Side-chain replacements in a minibinder against a putative pterin-4-alpha-carbinolamine dehydratase

The target is a putative pterin-4-alpha-carbinolamine dehydratase from Planctomycetota.

Target sequence: MAKKPTRPAAGSGPSKAAAAPSAPTSAGGNHAPVISDAEIETRLTTMPEWGHVGEALQRTFIFPDFVKAMTFVDRVAEEAEKAQHHPDILIRYNKVTMTLSTHDSGGITQKDFDLAQAMDRLA

Starting binder sequence: MELKKEVELKFGKTTYYIVLYEDADPRVDADYILYFIDVYRKYEGEEPVLIRENKFSAKRNKESIERARKRRLAVLEYMVKKIEAEEAAAAQ

Computed backbone of the complex, before any changes:
């Protein structure tokens, strides 16, 4: 039984070290409360495709080809503008990694979960 | 990055692999250990295909690591069972 798939060598994926730390800007008008780690874990049991990565929610969506991946990204862009809340988007051919956090609040908020759920419906 | 666990779930002629990797290098993330879970589906006679690519992290202590790995593997095993049930229903 030697047909094990293997992931490529380390050093490929994006590093959290490059992300700017979430610090309050001057008068932050958004007071969305940060959701506790325990509550995040509870909510993720019903959102199994999403992971809690550092101070963010993250999911990689996989599509049959690049055009379908970009169509999804465009639909997400529309939802993000409506919500006035935007993800970090990493596009690698047919894979789209969405990373959600609320920088003004210094963590994960309901805005992150709302947009994550919208992305799941659009996928 | 280090292979930590592989789970095989067989449903007749279809097999799913859940493969867990760990990257504990503090230069990659000083506060968290990063985990990568890949889910493959293999139909008999075909090559495995990556169907899900997941990531999660744990704080650098034994309790957090054990809890995160156990919970995520269980959630993904349940997810695979749902995927297979839907695939089987769609085929019939």
């Amino acid at each position: 039984m030697a047909k094990k798939p293997t992931r490529p060598a380390a050093g490929s994926g994006p590093s959290k070290a490059a992300a700017a730390p979430s610090a309050p800007t001057s008068a932050g008008g958004n007071h969305a409360p940060v959701i506790s780690d325990a509550e995040i874990e509870t909510r993720l049991t019903t959102m199994p495709e999403w992971g809690h990565v550092g101070e963010a929610l993250q999911r990689t969506f996989i599509f049959p080809d690049f055009v379908k991946a970009m169509t999804f990204v465009d639909r997400v862009a529309e939802e993000a503008e409506k919500a006035q809340h935007h993800p970090d988007i990493l596009i690698r051919y047919n894979k789209v990694t969405m990373t959600l956090s609320t920088h003004d609040s210094g963590g994960i908020t309901q805005k992150d979960f709302d947009l994550a759920q919208a992305m799941d419906r659009l996928a | 990055m280090e292979l930590k666990k592989e789970v095989e779930l067989k449903f007749g002629k279809t097999t799913y692999y859940i493969v867990l990797y760990e990257d504990a290098d503090p230069r990659v993330d000083a506060d968290y250990i990063l985990y990568f879970i890949d889910v493959y589906r293999k139909y008999e006679g075909e090559e495995p295909v990556l169907i899900r690519e997941n990531k999660f992290s744990a704080k650098r202590n034994k309790e957090s690591i054990e809890r995160a790995r156990k919970r995520r593997l269980a959630v993904l095993e349940y997810m695979v069972k749902k995927i297979e049930a839907e695939e089987a229903a769609a085929a019939q």

All structures and changes in binding described here are computed predictions, not experimental observations.

What does M79Y, in the binder's helix, do to the starting design?

Prediction: The modelled interface deteriorates sharply. Like methionine, tyrosine rests against target P48 and E49, and it adds a hydrogen bond to E49. Elsewhere, binder V28 meets target S15, while binder Y32 loses its hydrogen bond to target E55. These contacts do not readily explain so large a loss.

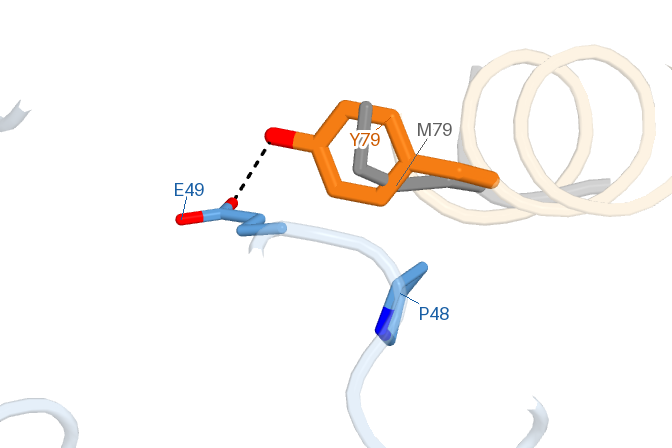
M79Y beside target P48 and E49, with the old side chain in gray, the new one in orange and target residues in blue. Here and below, any dashes link polar atoms that lie close in one sampled model; the text counts only contacts that most of the models share.

How does arginine fare at the same position, in M79R?

Prediction: Predicted affinity is far lower. Arginine could in principle pair with target E49, but the mutant has no reliably modelled binding position. Its charge may be a poor substitute for methionine's nonpolar contact with target P48.

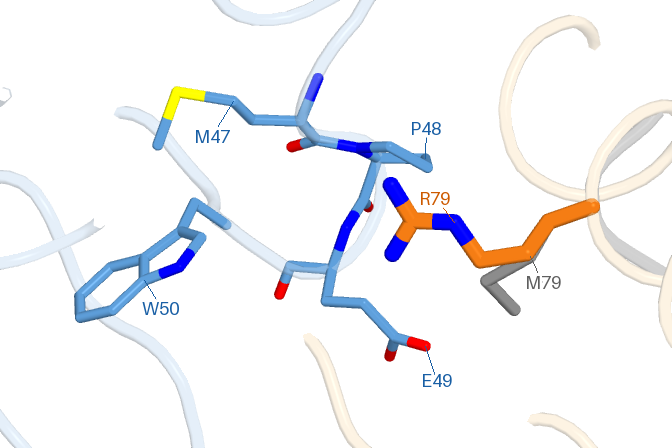
M79R laid onto the earlier design's pose, with target M47, P48, E49 and W50.

What follows from S57L, in the binder's fourth strand?

Prediction: A large predicted loss, so the starting design stays. Binder S57 pairs backbone to backbone with target H52, hydrogen bonds to the backbone of target H52 and G54, and lies against V53. The leucine mutant cannot be placed with confidence. Leucine lacks a hydroxyl and is probably too bulky for this close approach.

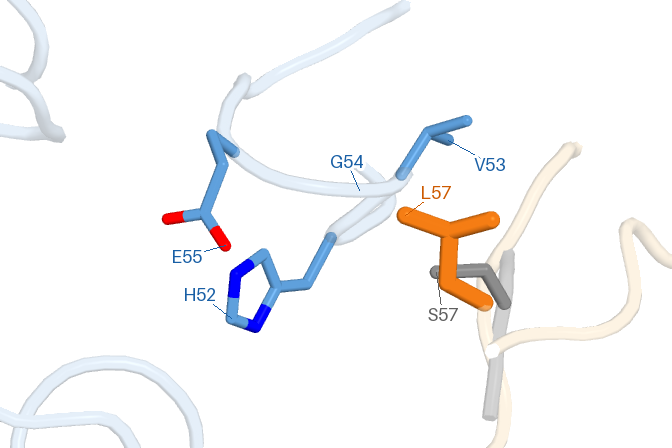
S57L superimposed on the earlier design's pose, with target H52, V53, G54 and E55.

What happens when D38L removes a charge from the binder's third strand?

Prediction: Predicted affinity is higher, and this becomes the best design so far. Aspartate's salt bridge with target R7 gives way to leucine packing against target P14. The binder shifts: its M1 moves from target R7 to P14, its Y17 meets target K4, and its N54 bonds to the backbone of target P48, while its R72 releases the backbone of target P48 and W50. A nonpolar residue here may allow a better overall fit.

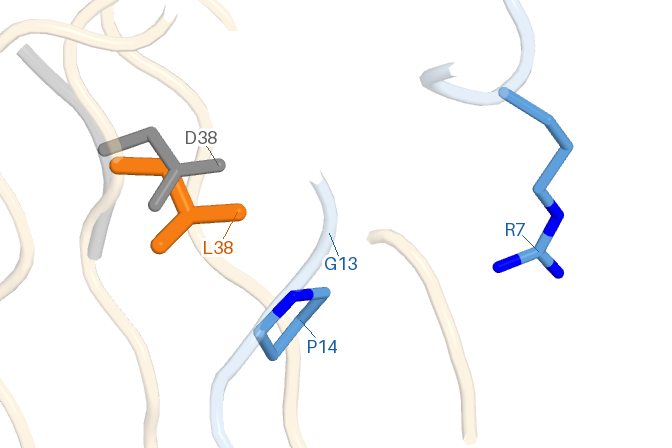
D38L with target R7, G13 and P14.

With L38 in place, what does F56A do in the fourth strand?

Prediction: The modelled interface improves, making D38L/F56A the best design so far. Phenylalanine lies against target G51, whereas alanine only grazes target H52 and V53. Binder R71 trades hydrogen bonds to the backbone of target P48 and W50 for a salt bridge with E41, and binder M1 leaves target P14. The rigid ring may have been awkward beside the paired strands.

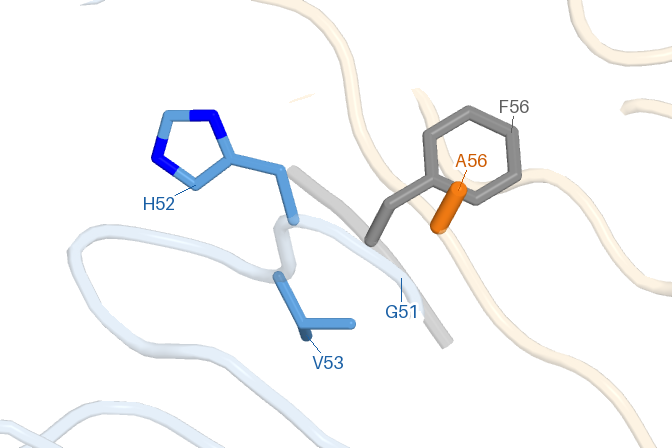
F56A with target G51, H52 and V53.

What about R52A, earlier in that strand?

Prediction: Predicted affinity is about the same, and the replacement is not kept. In this design, arginine and alanine alike only brush target I62, so there is little to lose. Binder K82 gains a salt bridge with target E49.

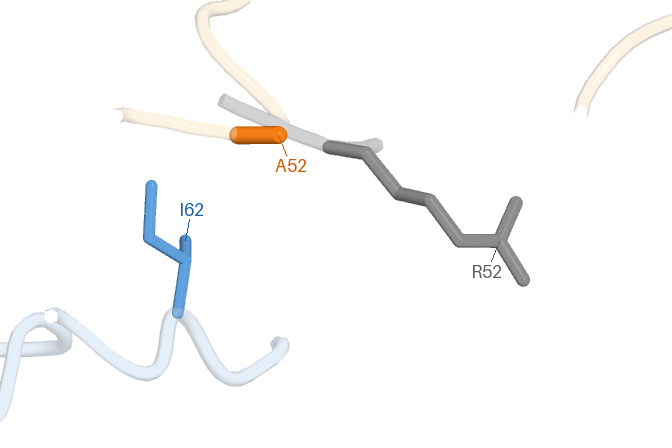
R52A beside target I62.

How does the design respond to V19Q in its second strand?

Prediction: The modelled interface is essentially unchanged, and valine stays. It has no consistent contact with the target, and the longer, polar glutamine scarcely reaches target P5. The position appears peripheral.

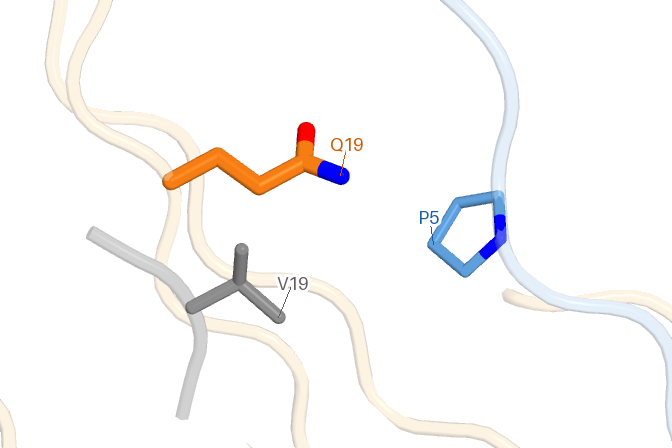
V19Q near target P5.

What comes of L38F/M79Y, which puts aromatic rings in the third strand and the helix?

Prediction: A predicted gain, and both replacements join A56 in the best design so far. Neither leucine nor phenylalanine at binder position 38 holds a steady target contact here. Nor does binder M79, but tyrosine packs against target E49 and hydrogen bonds to it. The pose shifts, and binder R71 loses its packing against target E41. Since M79Y was strongly unfavorable in the starting design, its effect may depend on its surroundings, and neither replacement can take the credit alone.

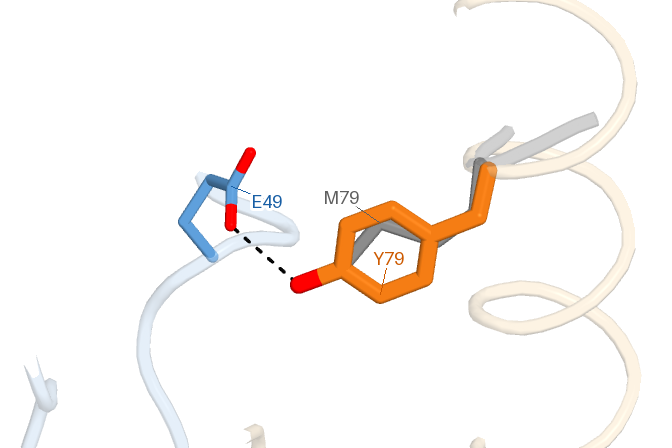
M79Y, from the L38F/M79Y mutant, with target E49.

What is the effect of A56L/K59Y, in the fourth strand and the following loop?

Prediction: Predicted affinity is lower, and the pair is dropped. Leucine makes only glancing contact with target G51, H52 and V53. Tyrosine exchanges lysine's salt bridge with target D37 for a hydrogen bond to target E55, and the shifted binder loses the bridge from its R71 to target E41. The lost charge pairs are a plausible cause, though the two replacements are not tested separately.

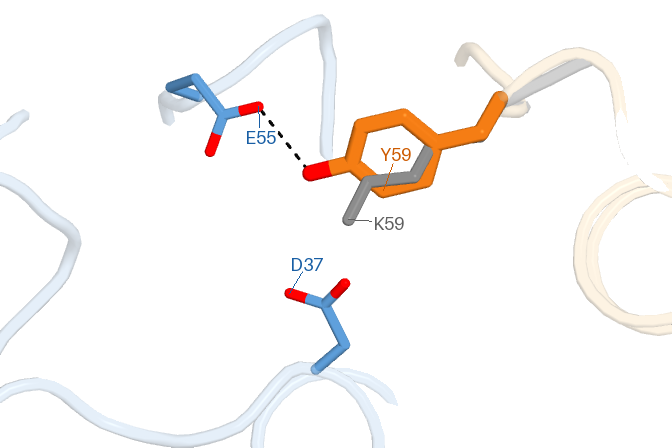
K59Y with target D37 and E55.

What if R52G removes a fourth-strand side chain altogether?

Prediction: There is no clear predicted gain or loss, so arginine stays. In the best design so far, binder R52 forms a salt bridge with target E49, while glycine merely skims target I62. The pose moves and binder Y79 loses its hydrogen bond to E49, but binder K82 pairs with that glutamate, perhaps compensating.

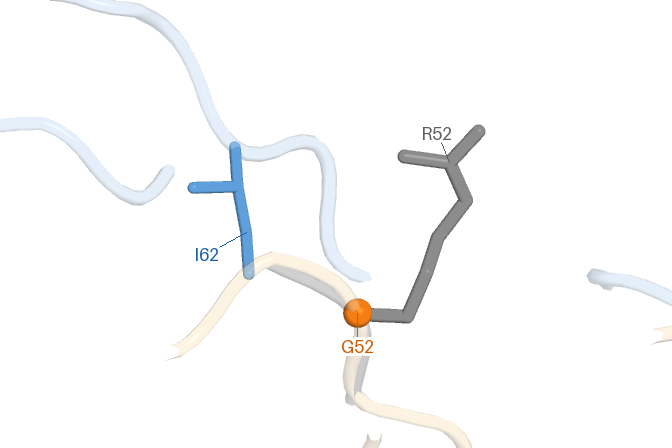
R52G near target I62, with the old binder laid onto the new pose.

How does A56R, a long charged residue in the fourth strand, compare?

Prediction: Predicted affinity holds about level, and alanine is retained. Arginine reaches target E41 to form a salt bridge that alanine cannot make. In the shifted pose, binder E6 pairs with target K4, but binder S57 loses a hydrogen bond to the backbone of target H52. These changes may offset each other.

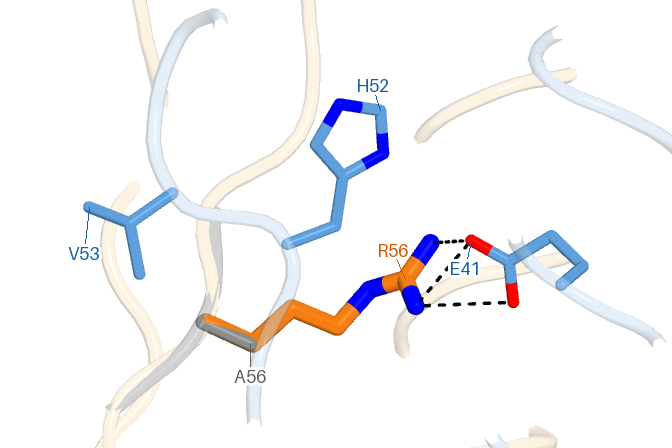
A56R with target E41, H52 and V53, the old binder overlaid on the new pose.

What does I51S/R71Y do, changing the fourth strand and the helix together?

Prediction: The modelled interface is about as good as before, and neither replacement is kept. Serine, like isoleucine, hardly meets target I62. Tyrosine preserves arginine's packing on target T45 and bonds to the backbone of target L44, while binder R67 takes over the salt bridge to target E41. This may balance the loss of polar links from binder R52 and Y79 to target E49 as the pose shifts.

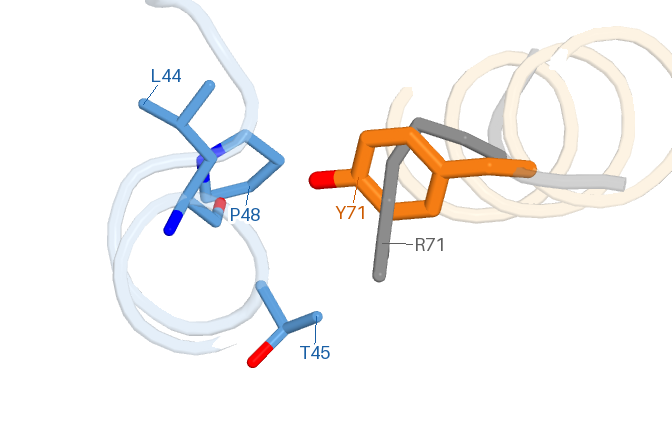
R71Y with target L44, T45 and P48, the old binder placed on the new pose.

And R67Y, a turn earlier in the helix?

Prediction: Predicted affinity changes little, so arginine remains. Either side chain packs against target E41. The repositioned binder loses the salt bridge from its R71 to E41, but its E6 pairs with target K4 and its Y17 settles against target K4 and P5, possibly an even exchange.

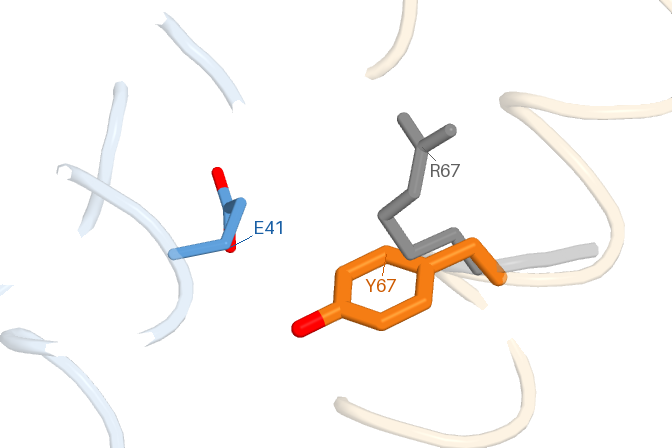
R67Y beside target E41, with the old binder aligned to the new pose.

What results from K55P/A68Y, in the fourth strand and the helix?

Prediction: The modelled interface deteriorates greatly, and the pair is discarded. Proline keeps lysine's contact with target V53 and adds P14 and Q58. Tyrosine hydrogen bonds to target E41 and H52, where alanine had no lasting contact. However, the pose shifts and binder E53 loses its salt bridge with target K95. Proline lacks a backbone NH and may distort the strand, although the tyrosine's bulk could also be responsible.

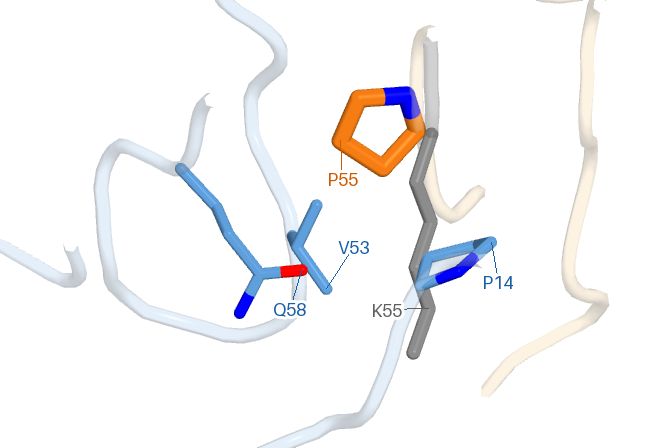
K55P with target P14, V53 and Q58, the old binder laid onto the new pose.

What does the fourth-strand replacement I51L bring?

Prediction: Much the same predicted affinity, so isoleucine stays. Both isomers only graze target I62. The pose shifts to bring binder E6, Y17 and F38 against target K4, P5 and P8, respectively, with no evident benefit.

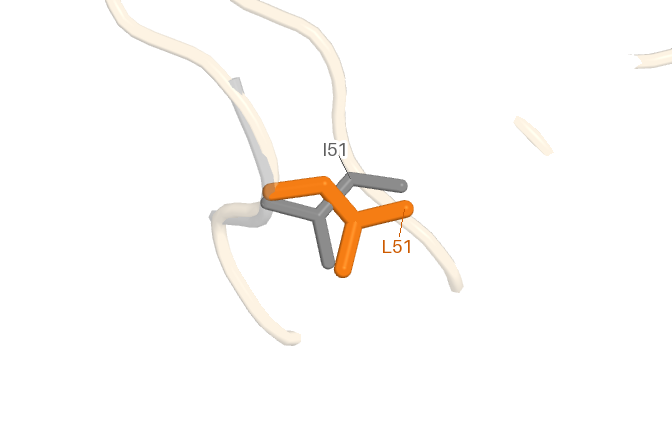
I51L with the old binder overlaid on the new pose and no target residue close enough to draw.

How does S57T/K82I, in the fourth strand and late in the helix, turn out?

Prediction: The modelled interface neither clearly improves nor deteriorates, and the pair is not adopted. Threonine keeps serine's hydrogen bonds to the backbone of target H52 and G54 and adds packing against target P14 and V53. Isoleucine, like lysine, scarcely meets target E49. Set beside S57L, this suggests that binder position 57 suits a small side chain with a hydroxyl.

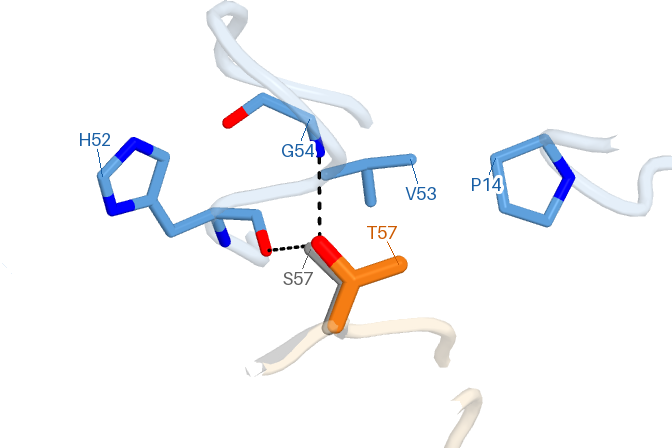
S57T with target P14, H52, V53 and G54, the old binder superimposed on the new pose.

What happens with a neutral amide in the fourth strand, in R52Q?

Prediction: Predicted affinity is roughly unchanged, and arginine is retained. Glutamine gives up the salt bridge with target E49 and only brushes E49 and I62. As with R52G, binder Y79 loses its hydrogen bond to that glutamate while binder K82 forms a salt bridge to it, apparently standing in for arginine.

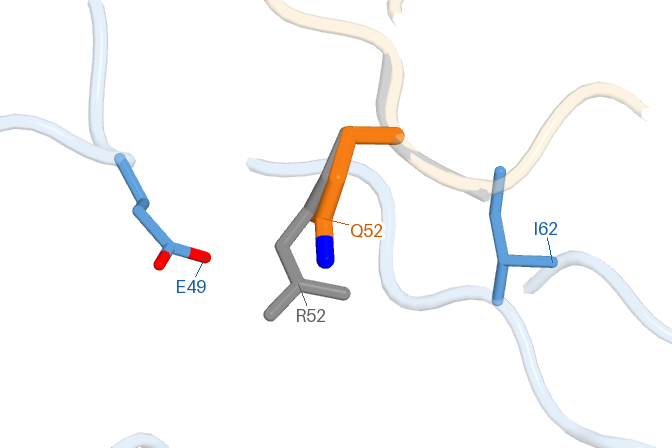
R52Q with target E49 and I62.

What about a negative charge next door, in I51E?

Prediction: No appreciable predicted gain or loss, so isoleucine remains. Glutamate has the same marginal contact with target I62, though the pose shifts and binder R71 packs against target E41. Position 51 seems to engage the target too little for its chemistry to matter much.

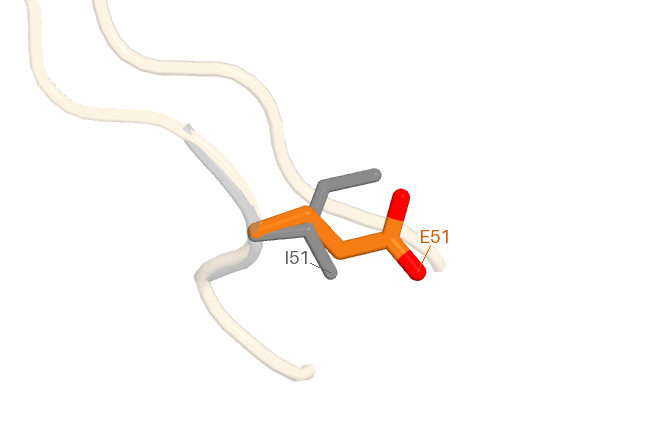
I51E with the old binder placed on the new pose and no target residue near enough to show.

What is the outcome of Y32N/L50D, in a binder loop and the fourth strand?

Prediction: The modelled interface is about equally favorable, and neither replacement is carried forward. Asparagine loses tyrosine's hydrogen bond to target E55 and most of its contact with target G54. Aspartate trades leucine's packing on target I62 for a salt bridge with target K95, and the shifted binder brings its E6 and Y17 against target K4. The new contacts may make up for the old.

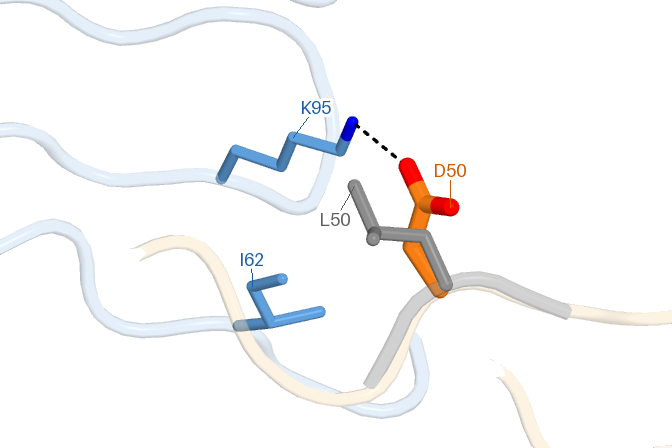
L50D with target I62 and K95, the old binder aligned to the new pose.

The best design overall is D38F/F56A/M79Y relative to the start, with far higher predicted affinity and a confidently modelled interface.

Final binder sequence: MELKKEVELKFGKTTYYIVLYEDADPRVDADYILYFIFVYRKYEGEEPVLIRENKASAKRNKESIERARKRRLAVLEYYVKKIEAEEAAAAQ

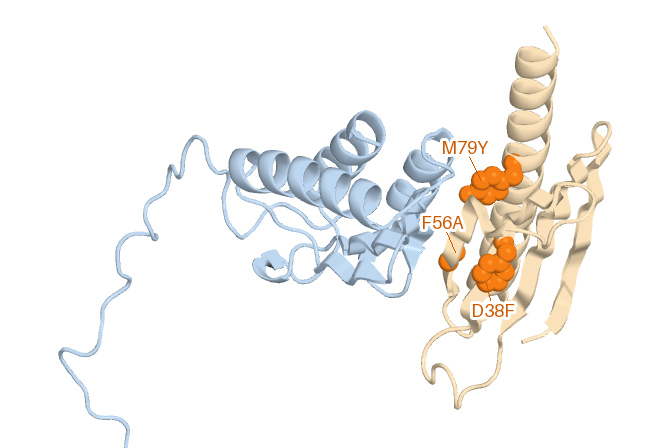
The whole final complex, with the target in pale blue, the binder in pale orange and the side chains changed by D38F/F56A/M79Y as orange spheres.

What does this target want from a binder?

The predictions favor a binder strand paired with the target's backbone at H52, with serine or threonine at binder position 57. Along that strand, binder L50 and K55 pack against target I62 and V53, respectively, binder N54 bonds to the backbone of target P48, and the acidic binder E53 pairs with target R92 and K95. At binder position 56, alanine is preferred to phenylalanine, and flexible arginine is tolerated.

Around the strand, the favored design meets target acids with positive charges: binder K59 with target D37, binder R71 with target E41, and binder R52 with target E49. Other basic residues appear able to cover for the latter two. Tyrosines combine packing with hydrogen bonds, binder Y32 at target G54 and E55, and binder Y78 and Y79 at target E49, although Y79 is favored only in the later design, where it arrives with F38. A nonpolar residue is preferred to aspartate at binder position 38, while positions 51 and 52 accept varied chemistry.

The predictions argue against leucine at binder position 57, against arginine or tyrosine at 79 in the starting design, and against the pairs K55P/A68Y and A56L/K59Y. Extra contacts with the target's N-terminal stretch do not reliably raise predicted affinity.